# Fitting a minibinder to a helical protein surface

A helical surface that mixes greasy side chains with charged and polar groups poses a chemical problem: a binder must cover the former without stranding the latter away from water. Here that surface belongs to a bacterial guanylate cyclase domain-containing protein, and its partner is a 94-residue minibinder. All structures and binding outcomes below are computed, not measured.

Target sequence: MHIQPKDPHLQETLLNYSQESDPRKRKALEDDIWQKYGSENTAFVLDMSGFSLLTRKYGIVHYLSMIRRMQLTVEPIIVSHGGRIIKFEADNCFAVFPEPASAARTAITIQHAIAAANILTSEDMDIHVTIGIDYGKILILNEDDMYGDAVNRACKMGEDIGKADDILITKEAMDMIPEEARIEGKPIEVSIGGMNTPAYQIIYRTDAEEEQQ

Starting binder: MSEEKKERLREIAGRILKEIKKEIPHLKEVIVLISIYVMREYGADIGYITVSAYNVSEEDKEKIRKVLEKEIPAVAEVFGISPSLVKLPIYSAQ

Computed backbone of the complex, before any changes:
Amino acid sequence: MHIQPKDPHLQETLLNYSQESDPRKRKALEDDIWQKYGSENTAFVLDMSGFSLLTRKYGIVHYLSMIRRMQLTVEPIIVSHGGRIIKFEADNCFAVFPEPASAARTAITIQHAIAAANILTSEDMDIHVTIGIDYGKILILNEDDMYGDAVNRACKMGEDIGKADDILITKEAMDMIPEEARIEGKPIEVSIGGMNTPAYQIIYRTDAEEEQQ
Amino acid sequence: MSEEKKERLREIAGRILKEIKKEIPHLKEVIVLISIYVMREYGADIGYITVSAYNVSEEDKEKIRKVLEKEIPAVAEVFGISPSLVKLPIYSAQ
């Protein structure tokens, strides 16, 4: 018995690449993969905060219920703003948007919607997310996974670097957002893969934070 | 936000959920998320009463919109904005 691959062409091409010693032929196989599965796109990675603490305090079923609520909150917003969800994985959401402006506005809308929902529920149900955004070449494979440097940077920002409620976006993605969108960011530098990456922390305020103004 | 305003928003959301369940009984098995907030856009405060739902028809969306419209005055009062600045986005997915 053996596992049937979802995409036999992709699997065969990857195996051929691993067995090919000629640099020109490997480049041709690489180009074939990029032509069939690649695009320039905006990577959007959302990470829910507090797994260890919330699981310890309230139990794993409680945290799983929060993941479900997060998914039901973010999926319709992402789709309605022109995003495509590639996968939900544990407490993360991976999506792509054609343009960084749409991703950034979606991220801001999600943060407002979550903050508003937290007001309407008890504190033990509060959801906080961190969102990372980058633009670049992305491979979408098997229609349920995505790969690329832009995905790696968005992951690092959303999963490791950003704090709860942050929206972090690379300078490359931010520079593609027209000024008319009025999306403001605080310049930051983040270390990704040992390299300084210019980025921004997107500035927004929620209703919970506005009561002090 | 003051605790008084938060309690008013909870009451509004409760009314919305109760009425949606009456108008669309099959949604009792579909999670409906309600968020009520204000955002500053282009120099103005814009209020939002949002509903996120799955597997809703266009007829269902219209029923939801009518339920939300009844609460525009209350939401506008909580945030101190004109009722004409309250929007009612309905987010749906399949």

Each variant is built from and compared with the working design, the best so far. Residues belong to the binder unless marked as the target's.

## A13G/I36L

Ala13, in the first helix, rests against target Leu120; Ile36, in the first strand, grazes target Ala116 and Asp207. How would you rate this pair's effect on binding?

Prediction: Very harmful, most likely. No reliable bound arrangement emerges. Glycine may loosen the helix, but neither mutation is tested alone.

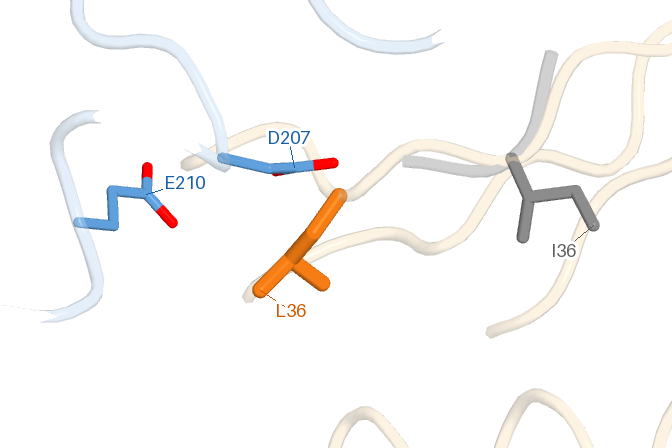
I36L overlaid on the earlier pose near target Asp207 and Glu210, with the old side chain gray, the new orange and target residues blue. The close-ups each come from a single predicted structure, whose polar contacts are dashed; the text goes by what most predictions agree on, which may be fewer bonds.

## A13V/S52N

Ala13 meets target Leu120, and Ser52, in the second strand, meets target Pro76. Claim: this variant binds better. Agree or disagree?

Prediction: Agree, it binds far better, and becomes the working design. Asn52 keeps the proline contact and hydrogen-bonds to the backbone of target Thr73, while Val13 only brushes the leucine. The amide's longer reach plausibly helps, though credit belongs to the pair.

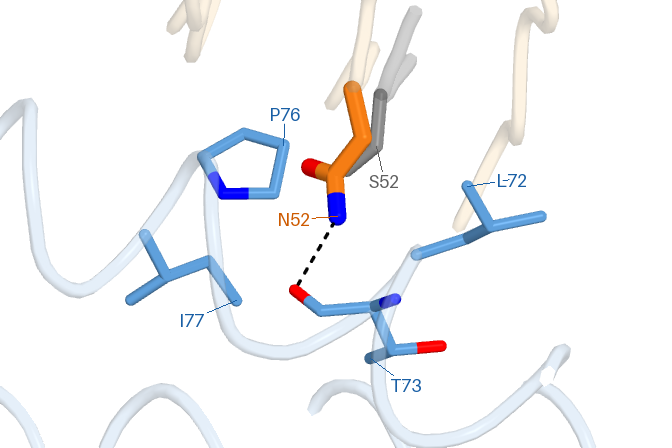
S52N with target Leu72, Thr73, Pro76 and Ile77.

## R40Q/A93H

Loop residue Arg40 lies near the like-charged target Arg205; Ala93, in the third strand, contacts target Glu75 and Pro76. Does this pair improve affinity?

Prediction: No, much poorer affinity. Gln40 makes no lasting contact, and His93 keeps only the proline. Histidine's bulk may outweigh any relief from charge repulsion.

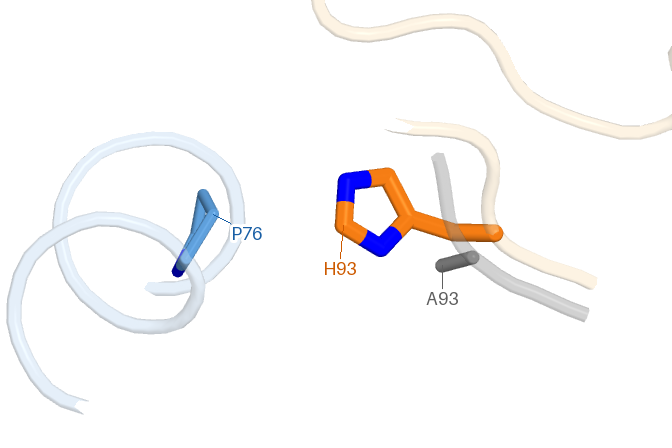
A93H beside target Pro76, with the old binder overlaid on the new pose.

## N52K

Asn52 bonds to the backbone of target Thr73 and touches target Pro76. Which bin fits: stronger binder, weaker binder or no change?

Prediction: Much weaker binder. The model finds no dependable pose. Lysine is probably too long for this spot, and its charge costly to bury.

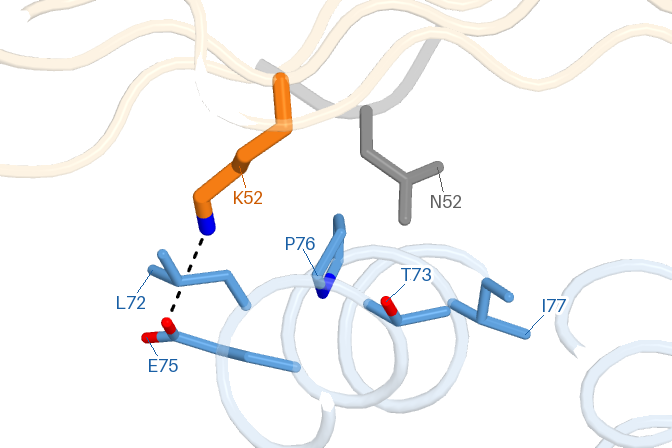
N52K with target Leu72, Thr73 and Pro76.

## L9F

Leu9, in the first helix, skims target Leu120. How would you rate phenylalanine here?

Prediction: Neutral, most likely. The ring also just skims that leucine, so its extra bulk apparently buries little more of the target.

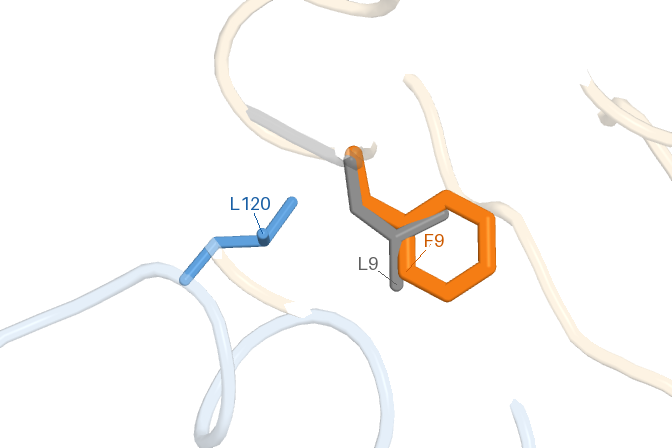
L9F beside target Leu120.

## A93S

Ala93 sits against target Glu75 and Pro76. Claim: serine makes a better binder. Agree or disagree?

Prediction: Disagree; it binds worse. Ser93 retains only a faint contact with the glutamate. A methyl group probably suits the nonpolar proline ring better than a water-seeking hydroxyl does.

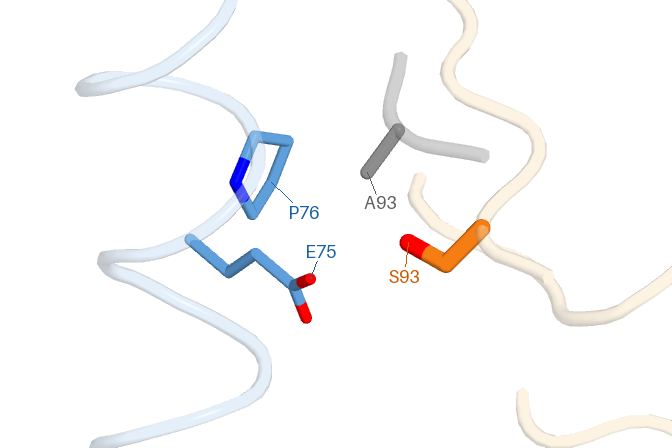
A93S with target Glu75 and Pro76.

## D45N/Y91Q

Asp45, in the second strand, has no regular target partner; Tyr91, in the third, spans target Pro76, Ile77, Ser80, His81 and Thr109. Does this pair improve affinity?

Prediction: No, far poorer affinity. Gln91 reaches only the proline. Losing the broad aromatic ring is the likelier cause, although Asn45, still off the interface, could contribute.

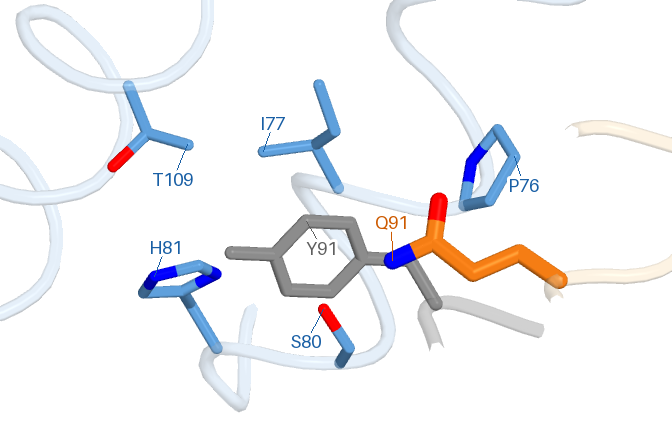
Y91Q with target Pro76, Ile77, Ser80, His81 and Thr109.

## Y91E

Tyr91, covering that same patch, now changes alone. Stronger binder, weaker binder or no change?

Prediction: Much weaker binder. Glu91 touches target Pro76 and Ile77 and hydrogen-bonds to target Ser80. That bond apparently cannot repay the lost ring packing and the cost of partly burying a charge.

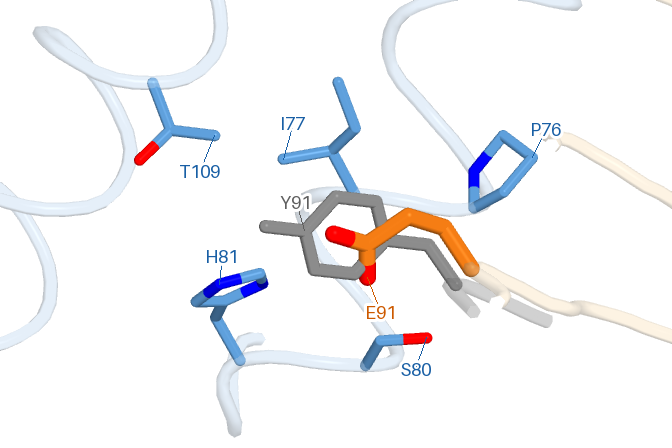
Y91E with target Pro76, Ile77, Ser80, His81 and Thr109.

## M39S

Met39, in the first strand, leans on target His112. How would you rate serine here?

Prediction: Neutral, most likely. Ser39 hydrogen-bonds to the same histidine. Because imidazole offers both a flat face and polar nitrogens, the trade may be roughly even.

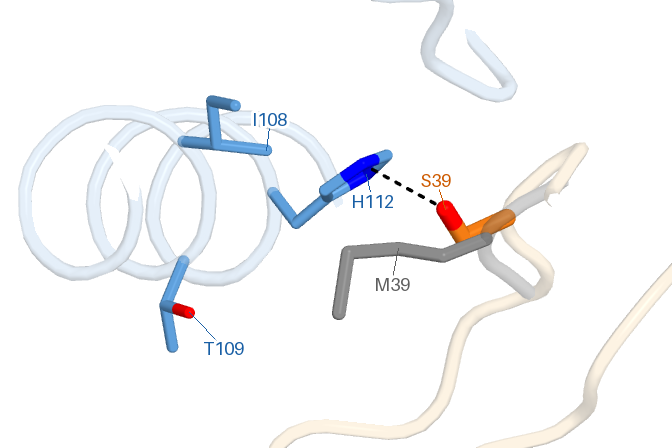
M39S with target Ile108, Thr109 and His112.

## Y37I/A93H

Tyr37, in the first strand, covers target His112, Ala113 and Ala116; Ala93 meets target Glu75 and Pro76. Claim: this variant binds better. Agree or disagree?

Prediction: Disagree; it binds far worse. No trustworthy complex is modelled. Isoleucine may replace the flat ring poorly, but A93H also appeared in an earlier losing pair, so blame remains unresolved.

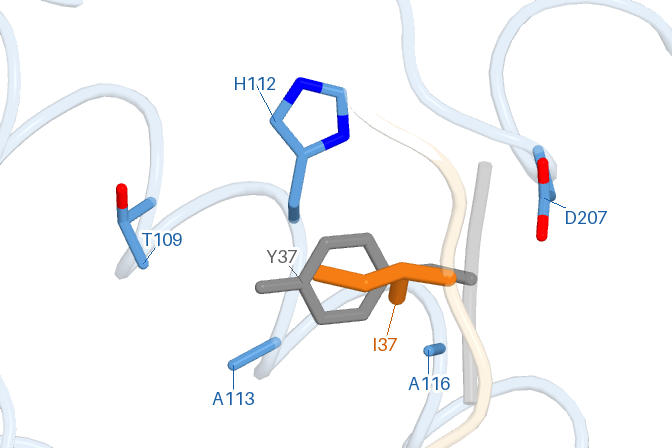
Y37I with target His112, Ala113 and Ala116.

## E41D

Loop residue Glu41 makes no consistent target contact. Does aspartate give better affinity?

Prediction: No, about equal affinity. Asp41 also lacks a partner, and shortening a free side chain while keeping its charge probably changes little.

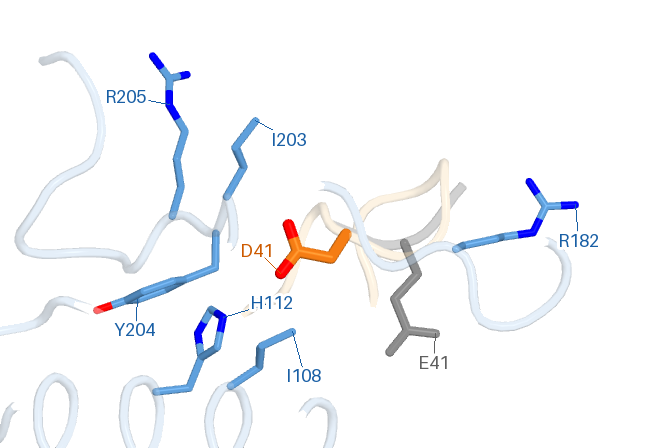
E41D with target His112, Arg182 and Arg205.

## I31Q

Ile31, in the first strand, nestles against target Leu72. Stronger binder, weaker binder or no change?

Prediction: Much weaker binder. Gln31 loses that contact, suggesting that a polar amide cannot stand in for a branched hydrocarbon beside leucine.

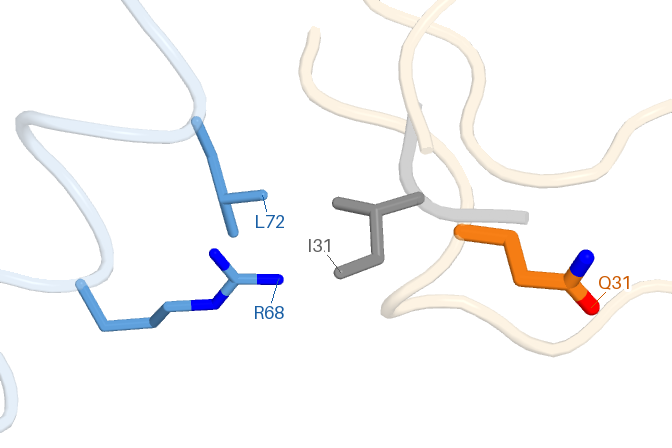
I31Q with target Arg68 and Leu72.

## K6E/L9I

In the first helix, Lys6 lies on target Ile119 and Leu9 grazes target Leu120. How would you rate this pair?

Prediction: Harmful, most likely. Glu6 still meets target Ile119, while Ile9 loses touch, and Arg10 lets go of target Leu120. Charge reversal or altered helix packing could be responsible.

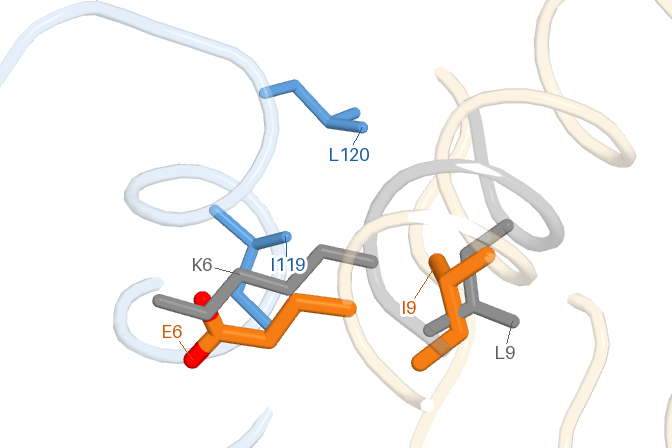
K6E/L9I with target Ile119 and Leu120.

## V38Y

Val38, in the first strand, lightly touches target His112 and Asp207. Claim: tyrosine makes a better binder. Agree or disagree?

Prediction: Agree, it binds better, and V38Y joins the working design. Tyr38 lies against target Arg205 and Glu209 and forms a backbone-to-backbone hydrogen bond with target Asp207. The binder also shifts, giving Glu29 a salt bridge to target Arg68, so the benefit may extend beyond the larger ring.

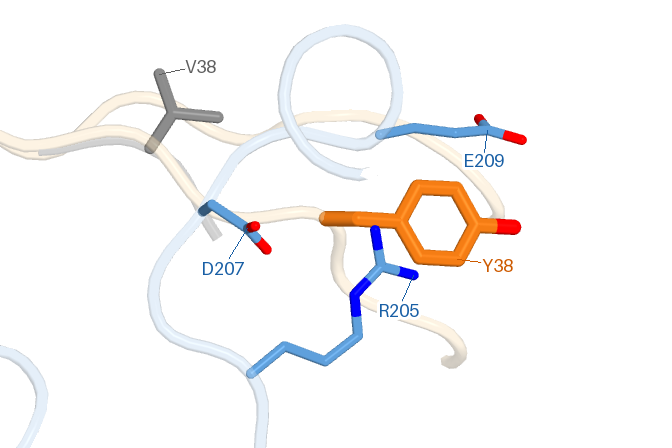
V38Y with target Arg205, Asp207 and Glu209, the old binder overlaid on the new pose.

## M1K/Y54L

Terminal Met1 brushes target Ile119 and Glu211. Tyr54, in the second strand, covers target Leu72, Glu75 and Pro76, hydrogen-bonding to that glutamate. Does this pair improve affinity?

Prediction: No, much poorer affinity. Lys1 has no stable contact; Leu54 keeps the packing but lacks the hydroxyl for the bond. Either mutation could account for the drop.

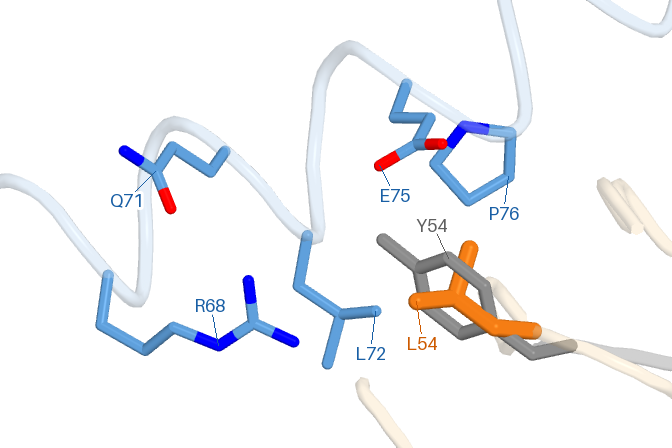
Y54L with target Leu72, Glu75 and Pro76.

## L9V

Leu9 now just reaches target Ile119. Stronger binder, weaker binder or no change?

Prediction: Stronger binder, so L9V is carried forward. Val9 lightly touches target Ile119 and Leu120, and Met1 settles onto that isoleucine, while Tyr38 loses its backbone bond. These contacts do not clearly explain the gain.

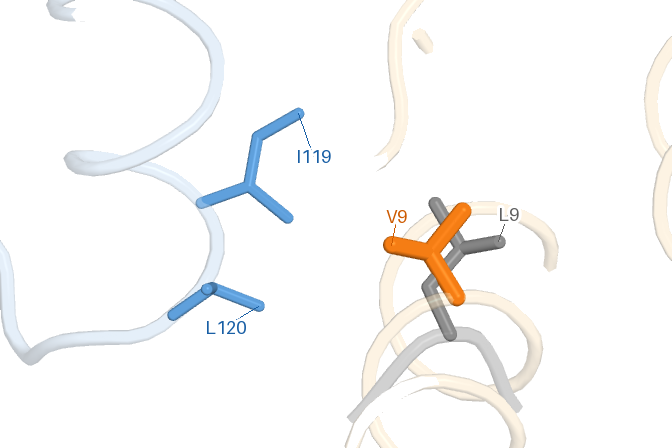
L9V with target Ile119 and Leu120.

## K6P

Lys6 rests on target Ile119 from within the first helix. How would you rate proline here?

Prediction: Very harmful, most likely. Neither Pro6 nor Met1 holds the isoleucine. Proline lacks a backbone amide hydrogen and probably distorts the helix.

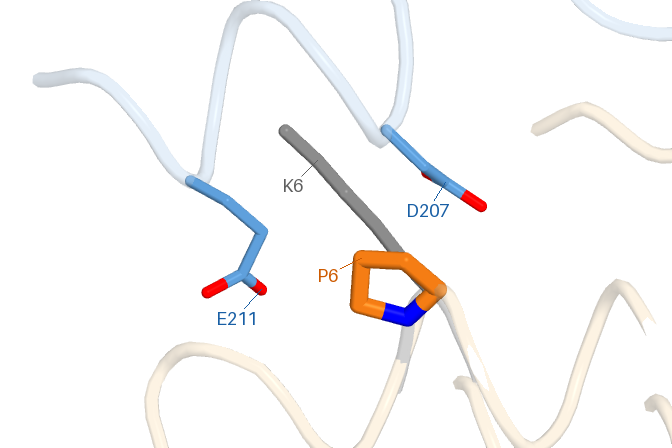
K6P with target Asp207 and Glu211, the old binder overlaid on the new pose.

## Y54E

Tyr54 contacts target Leu72 and Pro76 and hydrogen-bonds to target Glu75. Claim: glutamate makes a better binder. Agree or disagree?

Prediction: Disagree; it is about equal. Glu54 keeps none of those interactions, so the contacts leave this result unexplained. It also cautions against blaming M1K/Y54L on the lost hydrogen bond alone.

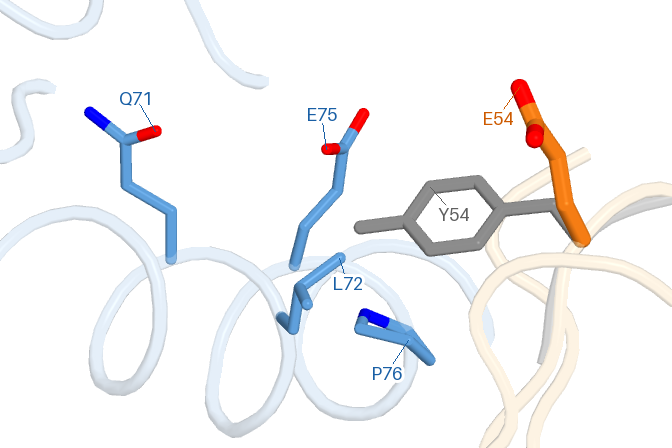
Y54E with target Gln71, Leu72, Glu75 and Pro76.

## L9V/A13V/V38Y/S52N

The best design overall carries these four mutations. It has a confidently modelled interface and is predicted to bind far better than the start.

Final binder: MSEEKKERVREIVGRILKEIKKEIPHLKEVIVLISIYYMREYGADIGYITVNAYNVSEEDKEKIRKVLEKEIPAVAEVFGISPSLVKLPIYSAQ

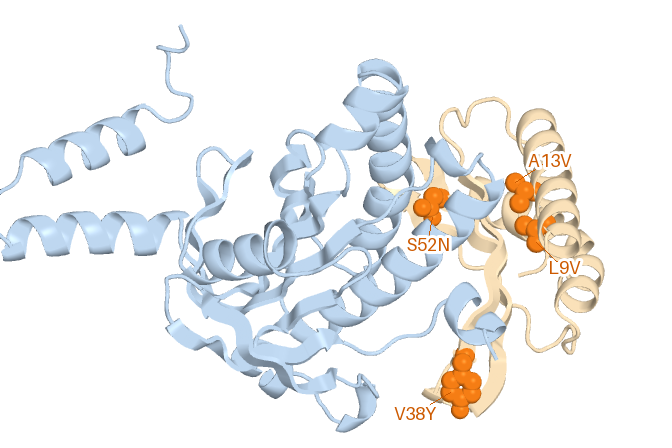
The final complex, with the target pale blue, the binder pale orange and side chains that differ from the start as orange spheres.

## What this target wants

The predictions favor close packing along the target helix bearing Leu72 and Pro76. On the binder, that means a hydrophobic side chain at 31, a broad aromatic at 91 and a small nonpolar group at 93. A neutral amide at 52 that reaches the target backbone also looks favorable, though it arrived together with Val13.

Near target Ile119 and Leu120, the preferred binder has an intact helix with valines at 9 and 13, while Tyr37 covers target His112. Tyrosine outranks valine at 38, although its contacts are not among the steady ones in the final model. Positions 39, 41 and 54 each tolerate a polar replacement.

The computed results argue against proline at 6, lysine at 52, and trading the packing at 31, 91 or 93 for more polar groups, even when a new hydrogen bond is on offer.